The target is coenzyme PQQ synthesis protein D (PqqD) from Acidaminococcus: MKKEKENYLDRIPCHTSGYRWTRDEGGLVTIHVVHRGFFARLAQDFFNRPSVSHIDLDAFGSALWLSMDGKKNVGDLAQMMESRFGKQVYPLYERLIVFLQMLVQQQFITWKKI

The starting binder is an antibody Fv, with a heavy (VH) and a light (VL) variable domain: VH: QVQLQQSDAELVKPGASVKISCKASGYNFGFSLMHWVKQKPEQGLEWIGYIDLGDGDTKYNEKFKGKATLTADKSSSTAYMQLNSLTSEDSAVYFCKMGPLDYWGQGTTLTVSS VL: DIVMTQSQKFMSTSLGNRVSVTCKASQNIRKHVAWFQQKPGQSPKTLIYSASYRASGVPDRFTGSGSGTDFTLTINNVQSEDLAEYFCQQYKSAPVTFGGGTKLEIK

A model of the two together, with the target as the first chain:
Amino acid sequence: MKKEKENYLDRIPCHTSGYRWTRDEGGLVTIHVVHRGFFARLAQDFFNRPSVSHIDLDAFGSALWLSMDGKKNVGDLAQMMESRFGKQVYPLYERLIVFLQMLVQQQFITWKKI
Amino acid sequence: QVQLQQSDAELVKPGASVKISCKASGYNFGFSLMHWVKQKPEQGLEWIGYIDLGDGDTKYNEKFKGKATLTADKSSSTAYMQLNSLTSEDSAVYFCKMGPLDYWGQGTTLTVSS
Amino acid sequence: DIVMTQSQKFMSTSLGNRVSVTCKASQNIRKHVAWFQQKPGQSPKTLIYSASYRASGVPDRFTGSGSGTDFTLTINNVQSEDLAEYFCQQYKSAPVTFGGGTKLEIK
């Protein structure tokens, strides 16, 4: 079995191209998800559904998102989060990994290729 | 946690300029916004602007354009605010502040003797 | 500019009571609101951000609520150290703007 935990810290997360995001005047991030495609257009045209969803990140998620420069690995991000927030971010690695996995599942981030 | 240490109180003559510093000790976090806020005695808080410590981008309250100039030194995690052409209306306490979770600086009292 | 209005400039209460400080935005700002406490001679301290998230080290007797235009800071079980001025702030759009403040007095 691979050492998934150790390998995970060396991975480099990158923002998925094509997802727009904004930073409010307090530095908090919102990801804008545009609903597209044939069935999404039908829902918009016939069911008056919204064409954009907003995913608001809290202070920790926003700082993490903004720290992803395509160069920092997960270990670097963990160190930066601990430096910025101290005890507020504990349990650090559990929270970080779960959050990153959710971002991957939602396709908001990808992993840099070796 | 991040601490913001501002420079000492200033007593200056009308027409002069001052440069107030705000050092973010405890980490080097280059993509946070550093906000500057003015408070006069018995009056509310007034936003001057911010500087992005990562790339140096600034945003000013239109009221303070030409009065205030915001700069930063990323390597020392220090932000600066220069106030020009001082008048008695500039006498106030000036605060620096990072994001919503961070502490405010201790404040720098500026007295313009007229 | 988005105007933040705190209609009550002064409030008086007794120890142990519950008090609510209100703030109204001139336009919809969703949840882009923070609350600050400022004691005499001190710098402001962040209590609440994103309308309802409590900042680190802030007692859980401080709660924030609201969305859109109407926001409330609630202080339960008021303590003597809560003697302070309370400000709301919007950070949805520049210029960032503050409410005029509400001074809480303890009888």

Residues are numbered sequentially along each chain, not by an antibody numbering scheme. Binder residues carry the label VH or VL, and unlabelled residues belong to the target. All structures and binding outcomes here are computational predictions, and none has been measured in an experiment.

The site has two main parts. One is a turn from R23 to L28, bearing the acidic D24 and E25, which the binder meets with VH L33, VH Y50, VH K59, VL H32 and VL Y91. The other is a helical surface that includes L66, M80, S83, R84 and F85 and faces CDR-H1 and CDR-H3. The light chain also reaches D56, D58 and A59. Each candidate is made from the best design so far, called the template, and compared with it.

The first candidate combines L to E at VH position 33 with Y to D at VL position 91. VH L33, in CDR-H1, rests against R23. VL Y91, in CDR-L3, lies along D24, E25, G26 and L28 and shares a backbone hydrogen bond with E25. When it comes to this pair, predicted binding gets worse, and the template is kept. The candidate cannot be placed reliably on the target, so its contacts are unknown. Added negative charge near an acidic turn is a plausible cause, although the result does not separate the mutations.

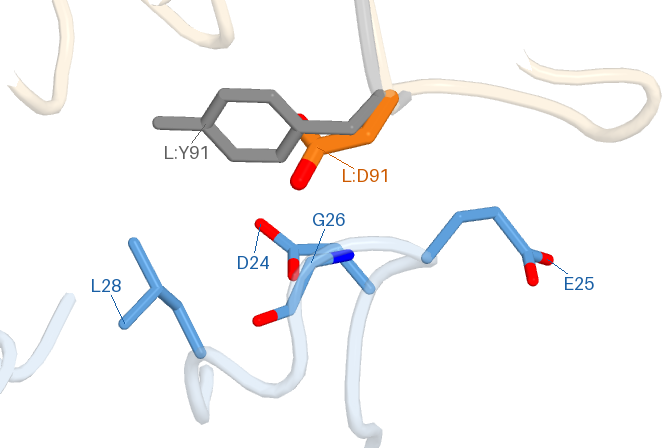
Y to D at VL position 91, overlaid on the template's pose, with the old side chain in gray, the new one in orange, and target D24, E25, G26 and L28 in blue. These views use one predicted model apiece and draw its polar contacts as dashes; a bond that most other predictions lack is treated as absent in the text.

The next candidate carries Y to D at VL position 91 alone, replacing the same ring along the turn. Following this mutation, the modelled complex shows impaired binding, again with no dependable placement. The aspartate is thus enough to do harm, probably because D24 and E25 repel it, and it is discarded.

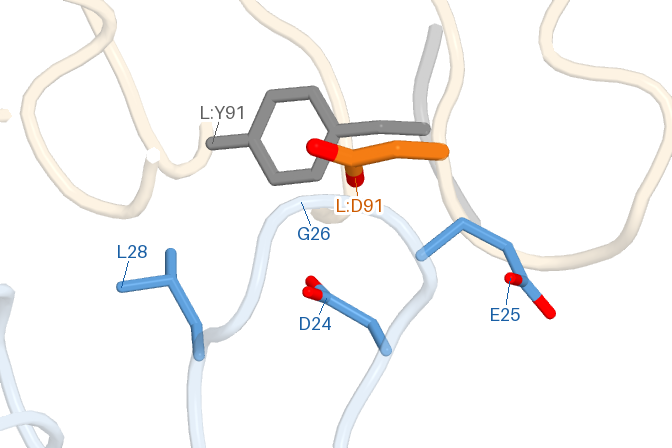
Y to D at VL position 91, with target D24, E25, G26 and L28.

Consider now G to T at VH position 99, in CDR-H3, where the glycine only grazes G26 and R84. Applied to the template, this mutation strongly favors predicted binding and is adopted. The threonine sits against G26 and hydrogen bonds to its backbone. VH P100 gains contact with G27, VH F31 with A63 and VH K59 with E25, while the salt bridge from VH D102 to R84 is lost. A target glycine leaves its backbone accessible, which likely suits a short polar partner. Replacing the binder's glycine may also stiffen CDR-H3.

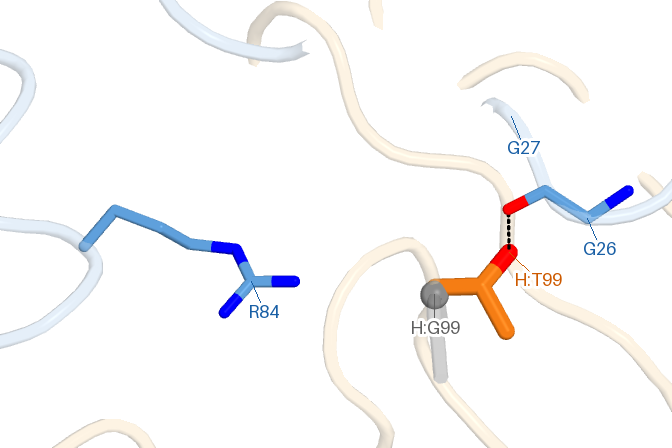
G to T at VH position 99, with target G26, G27 and R84.

In CDR-H1, S to V at VH position 32 replaces a serine that hydrogen bonds to R84. The mutation appears detrimental to predicted binding and is not kept. Valine touches R84 but has no hydroxyl to offer it. VH Y27 shifts from R84 to S83, VH F31 leaves M80, and the backbone of VH P100 loses a hydrogen bond to R84. Either the missing hydroxyl or the added bulk could be responsible.

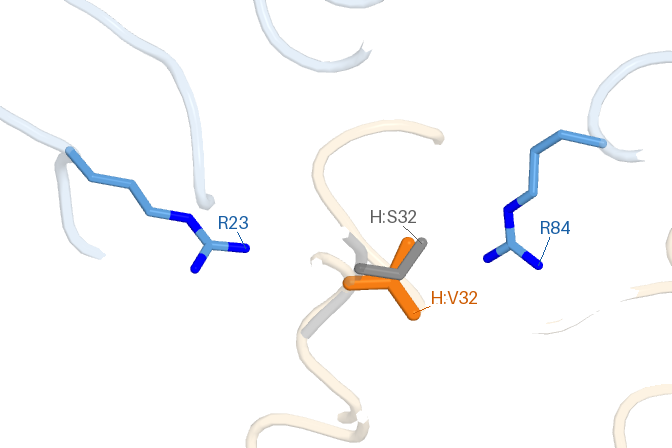
S to V at VH position 32, with target R23 and R84.

Another candidate makes Y to T at VL position 91, where the tyrosine spans D24, E25, G26 and L28. With threonine in place, binding is predicted to be stronger, and this becomes the template. VL T91 gives up L28 but still touches E25 and G26, keeps the backbone bond, and adds a hydrogen bond to D24. VL V96 also comes against E25. Since aspartate is small too, size alone is an unlikely explanation. The acidic turn seems to prefer a neutral hydrogen bond donor.

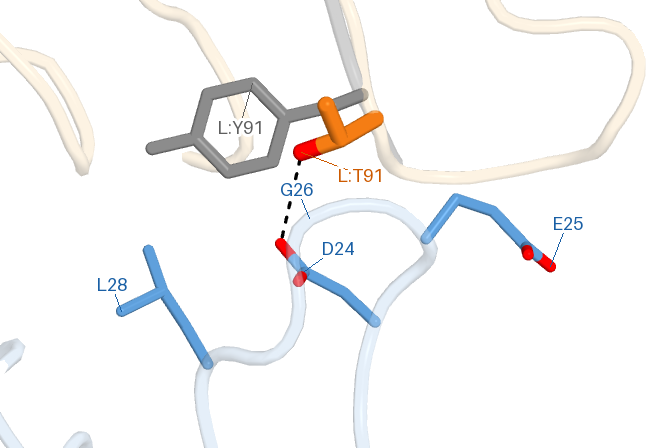
Y to T at VL position 91, with target D24, E25, G26 and L28.

In CDR-L1, R to D at VL position 30 replaces an arginine that leans on H54 and forms a salt bridge with D56. Here predicted binding gets much worse, and the template stands. The aspartate finds no lasting partner. Farther away, VH G26 loses its backbone hydrogen bond to S83, and VH P100 parts from L28. The cause could be the lost salt bridge or a new repulsion from D56, and a charge reversal alone cannot distinguish them.

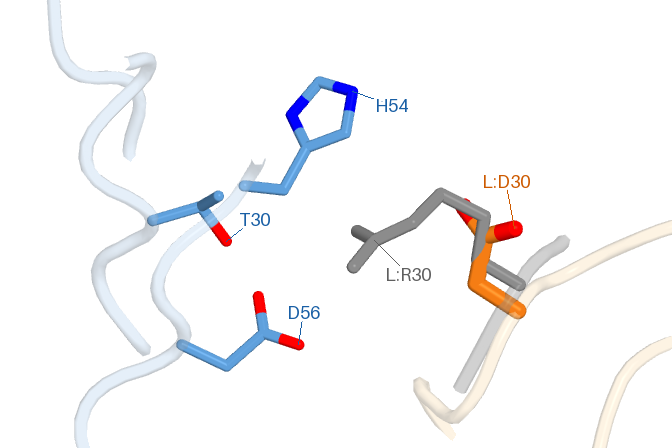
R to D at VL position 30, with target T30, H54 and D56.

The next candidate pairs F to L at VH position 31 with A to Y at VL position 94. VH F31, in CDR-H1, nestles among A63, L66, M80, R84 and F85, while VL A94, in CDR-L3, brushes E25. Following these mutations, the modelled complex shows greatly impaired binding, and both are dropped. The leucine contacts only S67, and the tyrosine still just brushes E25. Contacts from VH Q1 to Q88, VH G26 to S83 and VH M98 to R84 disappear. Loss of aromatic packing on the helices is a reasonable explanation, but the tyrosine may share the blame.

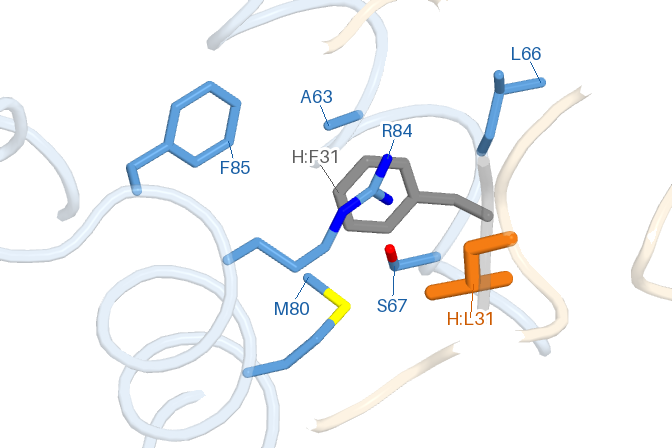
F to L at VH position 31, with target A63, L66, S67, M80, R84 and F85.

S to A at VH position 32 revisits the serine that hydrogen bonds to R84. Applied to the template, it favors predicted binding and is carried forward. Alanine scarcely reaches R84, but the loop's contacts shift: VH F29 settles against K72, D76 and M80, while VH F31 gives up its packing with A63, M80 and R84. Both alanine and valine lack the hydroxyl, so valine's difficulty is probably its branched bulk. A small residue may leave the loop room to fit the helices.

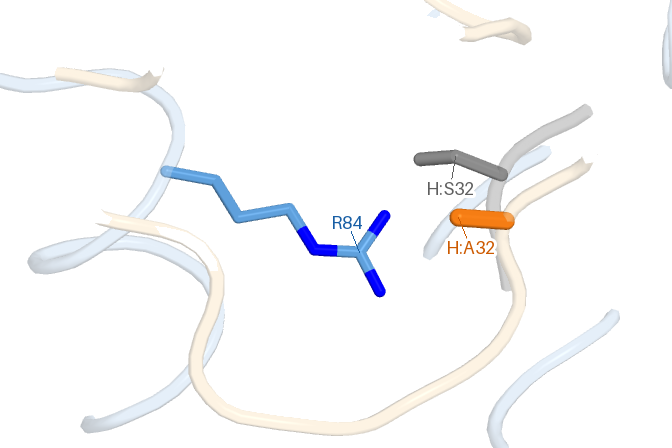
S to A at VH position 32, with target R84.

R to P at VL position 30 again replaces the arginine that contacts H54 and D56. The mutation appears inconsequential for predicted binding, and the template keeps arginine. Proline makes no persistent target contact, and VH M98 loses touch with R84. The salt bridge therefore seems dispensable, which suggests that aspartate's large penalty comes mainly from placing negative charge near D56.

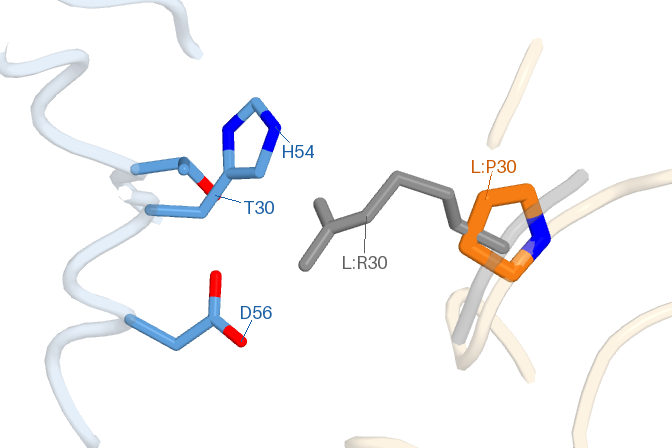
R to P at VL position 30, with target T30, H54 and D56.

Now take G to E at VH position 54, in CDR-H2, together with K to N at VL position 31, in CDR-L1. Neither original residue holds a consistent contact with the target. With both mutations in place, computed binding is stronger, and both enter the template. VH E54 forms a salt bridge with K72, although it also lies near the like-charged D69. VL N31 hydrogen bonds to D56. In addition, VH F29 reaches Q79 and VL R30 hydrogen bonds to T30. The new polar contacts probably explain the gain, but neither mutation can be credited separately.

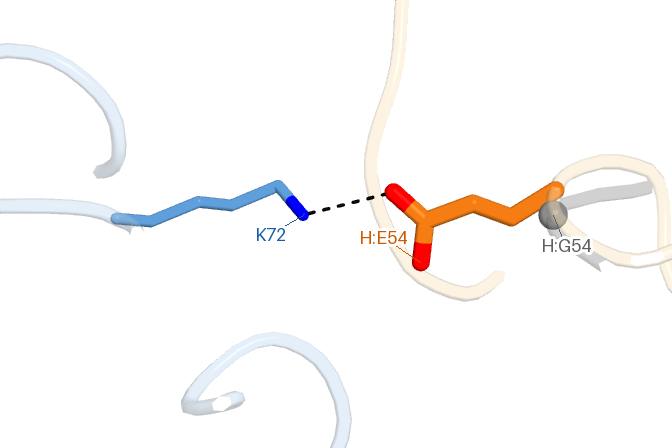
G to E at VH position 54, with target K72.

T to R at VL position 91 replaces the threonine that hydrogen bonds to D24 and lies against E25 and G26. In this case predicted binding gets much worse, and threonine stays. Arginine keeps the packing and backbone bond with E25 but loses D24 and G26. Despite gains elsewhere, including a salt bridge from VH D52 to R23, VH Q1 and VH V2 lose their backbone bonds to S83 and R84. Opposite charge does not guarantee a fit. The long, flexible side chain may be unable to lie along the turn as tyrosine does, and may shift the whole binder.

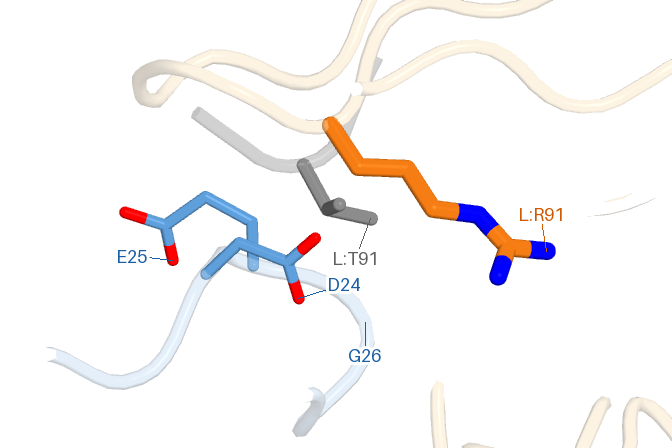
T to R at VL position 91, with target D24, E25 and G26.

In CDR-H3, Y to K at VH position 103 replaces a tyrosine that rests on F85 and hydrogen bonds to Q88 and the backbone of R84. Following this mutation, the modelled complex shows essentially unchanged binding, and the template is retained. Lysine has no stable partner, VH Q1 loses its backbone bond to S83, and VH E54 is no longer close to D69. Relief of that repulsion might offset the losses, but the contacts do not clearly explain the result.

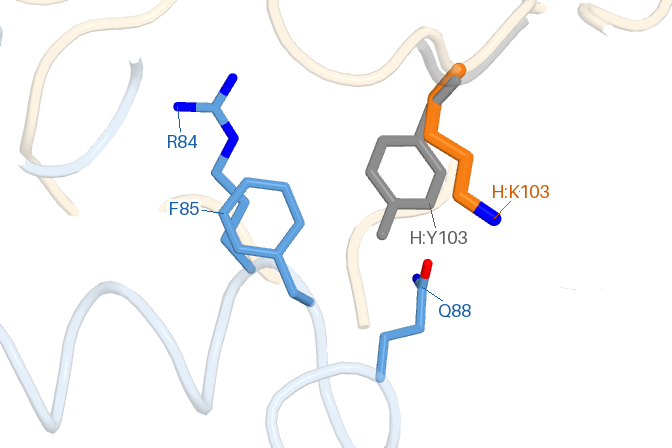
Y to K at VH position 103, with target R84, F85 and Q88.

N to T at VH position 28 changes a CDR-H1 residue that skims Q79, M80 and S83. Applied to the template, it is predicted to be roughly neutral and is not adopted. Threonine touches M80 and S83 just as lightly, so this position probably contributes little with either side chain.

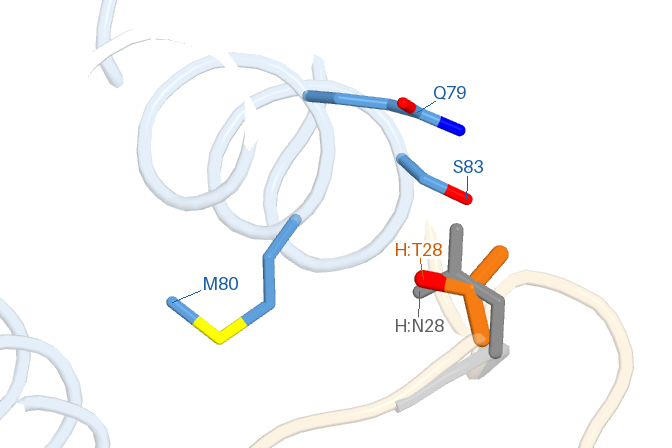
N to T at VH position 28, with target Q79, M80 and S83.

Beside it, Y to W at VH position 27 replaces a ring that lies against R84. The mutation appears to make little difference to predicted binding, and tyrosine remains. Tryptophan makes only a glancing contact with S83, and VH E54 again ceases to sit near D69. The tyrosine's contact with R84 seems not to be essential.

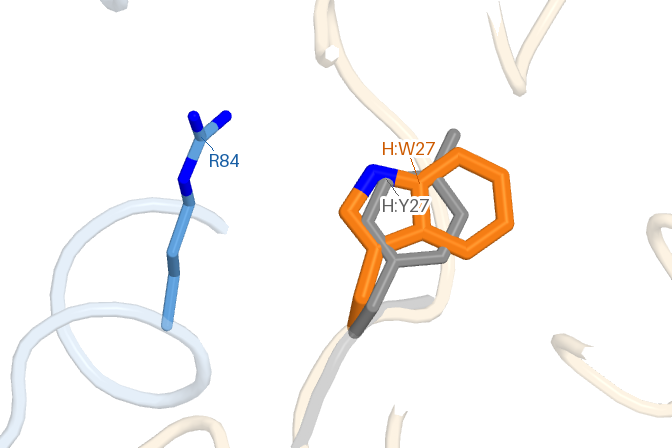
Y to W at VH position 27, with target R84.

G to N at VH position 26 changes a CDR-H1 glycine whose backbone hydrogen bonds to S83. With asparagine in place, expected binding is about the same as for the template, which is kept. The hydrogen bond persists, presumably because it needs no particular side chain.

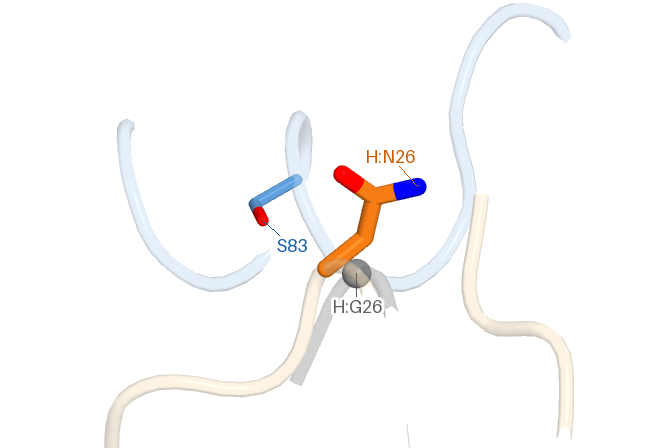
G to N at VH position 26, with target S83.

The best design overall is predicted to bind far better than the starting Fv, and its interface is modelled with confidence. In VH it carries S to A at position 32, G to E at position 54 and G to T at position 99. In VL it carries K to N at position 31 and Y to T at position 91.

Its sequence is: VH: QVQLQQSDAELVKPGASVKISCKASGYNFGFALMHWVKQKPEQGLEWIGYIDLEDGDTKYNEKFKGKATLTADKSSSTAYMQLNSLTSEDSAVYFCKMTPLDYWGQGTTLTVSS VL: DIVMTQSQKFMSTSLGNRVSVTCKASQNIRNHVAWFQQKPGQSPKTLIYSASYRASGVPDRFTGSGSGTDFTLTINNVQSEDLAEYFCQQTKSAPVTFGGGTKLEIK

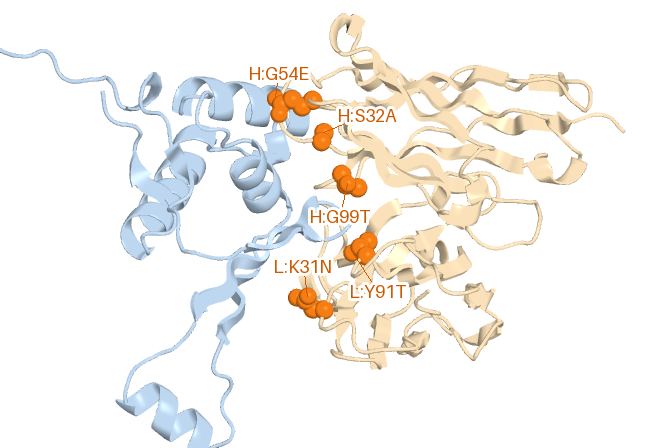
The whole final complex, with the target in pale blue, the binder in pale orange, and side chains that differ from the start as orange spheres.

At PqqD's acidic turn, the predictions favor short, neutral hydrogen bond donors: threonine at VL position 91 for D24, and at VH position 99 for the backbone of G26. VH Y50, VH K59 and VL H32 also hold this turn, though they are untested. On the helices, the predictions favor a small residue at VH position 32, in a loop whose backbone bonds to R84 while VH F29 and VH F31 supply aromatic packing. The case for keeping VH F31 rests on a paired mutation, as does the case for glutamate at VH position 54 and asparagine at VL position 31. VH positions 26, 27, 28 and 103 tolerate the substitutions tried, without gain.

The predictions disfavor aspartate or arginine at VL position 91, branched bulk at VH position 32, and negative charge at VL position 30, where avoiding repulsion from D56 seems to matter more than forming a salt bridge with it.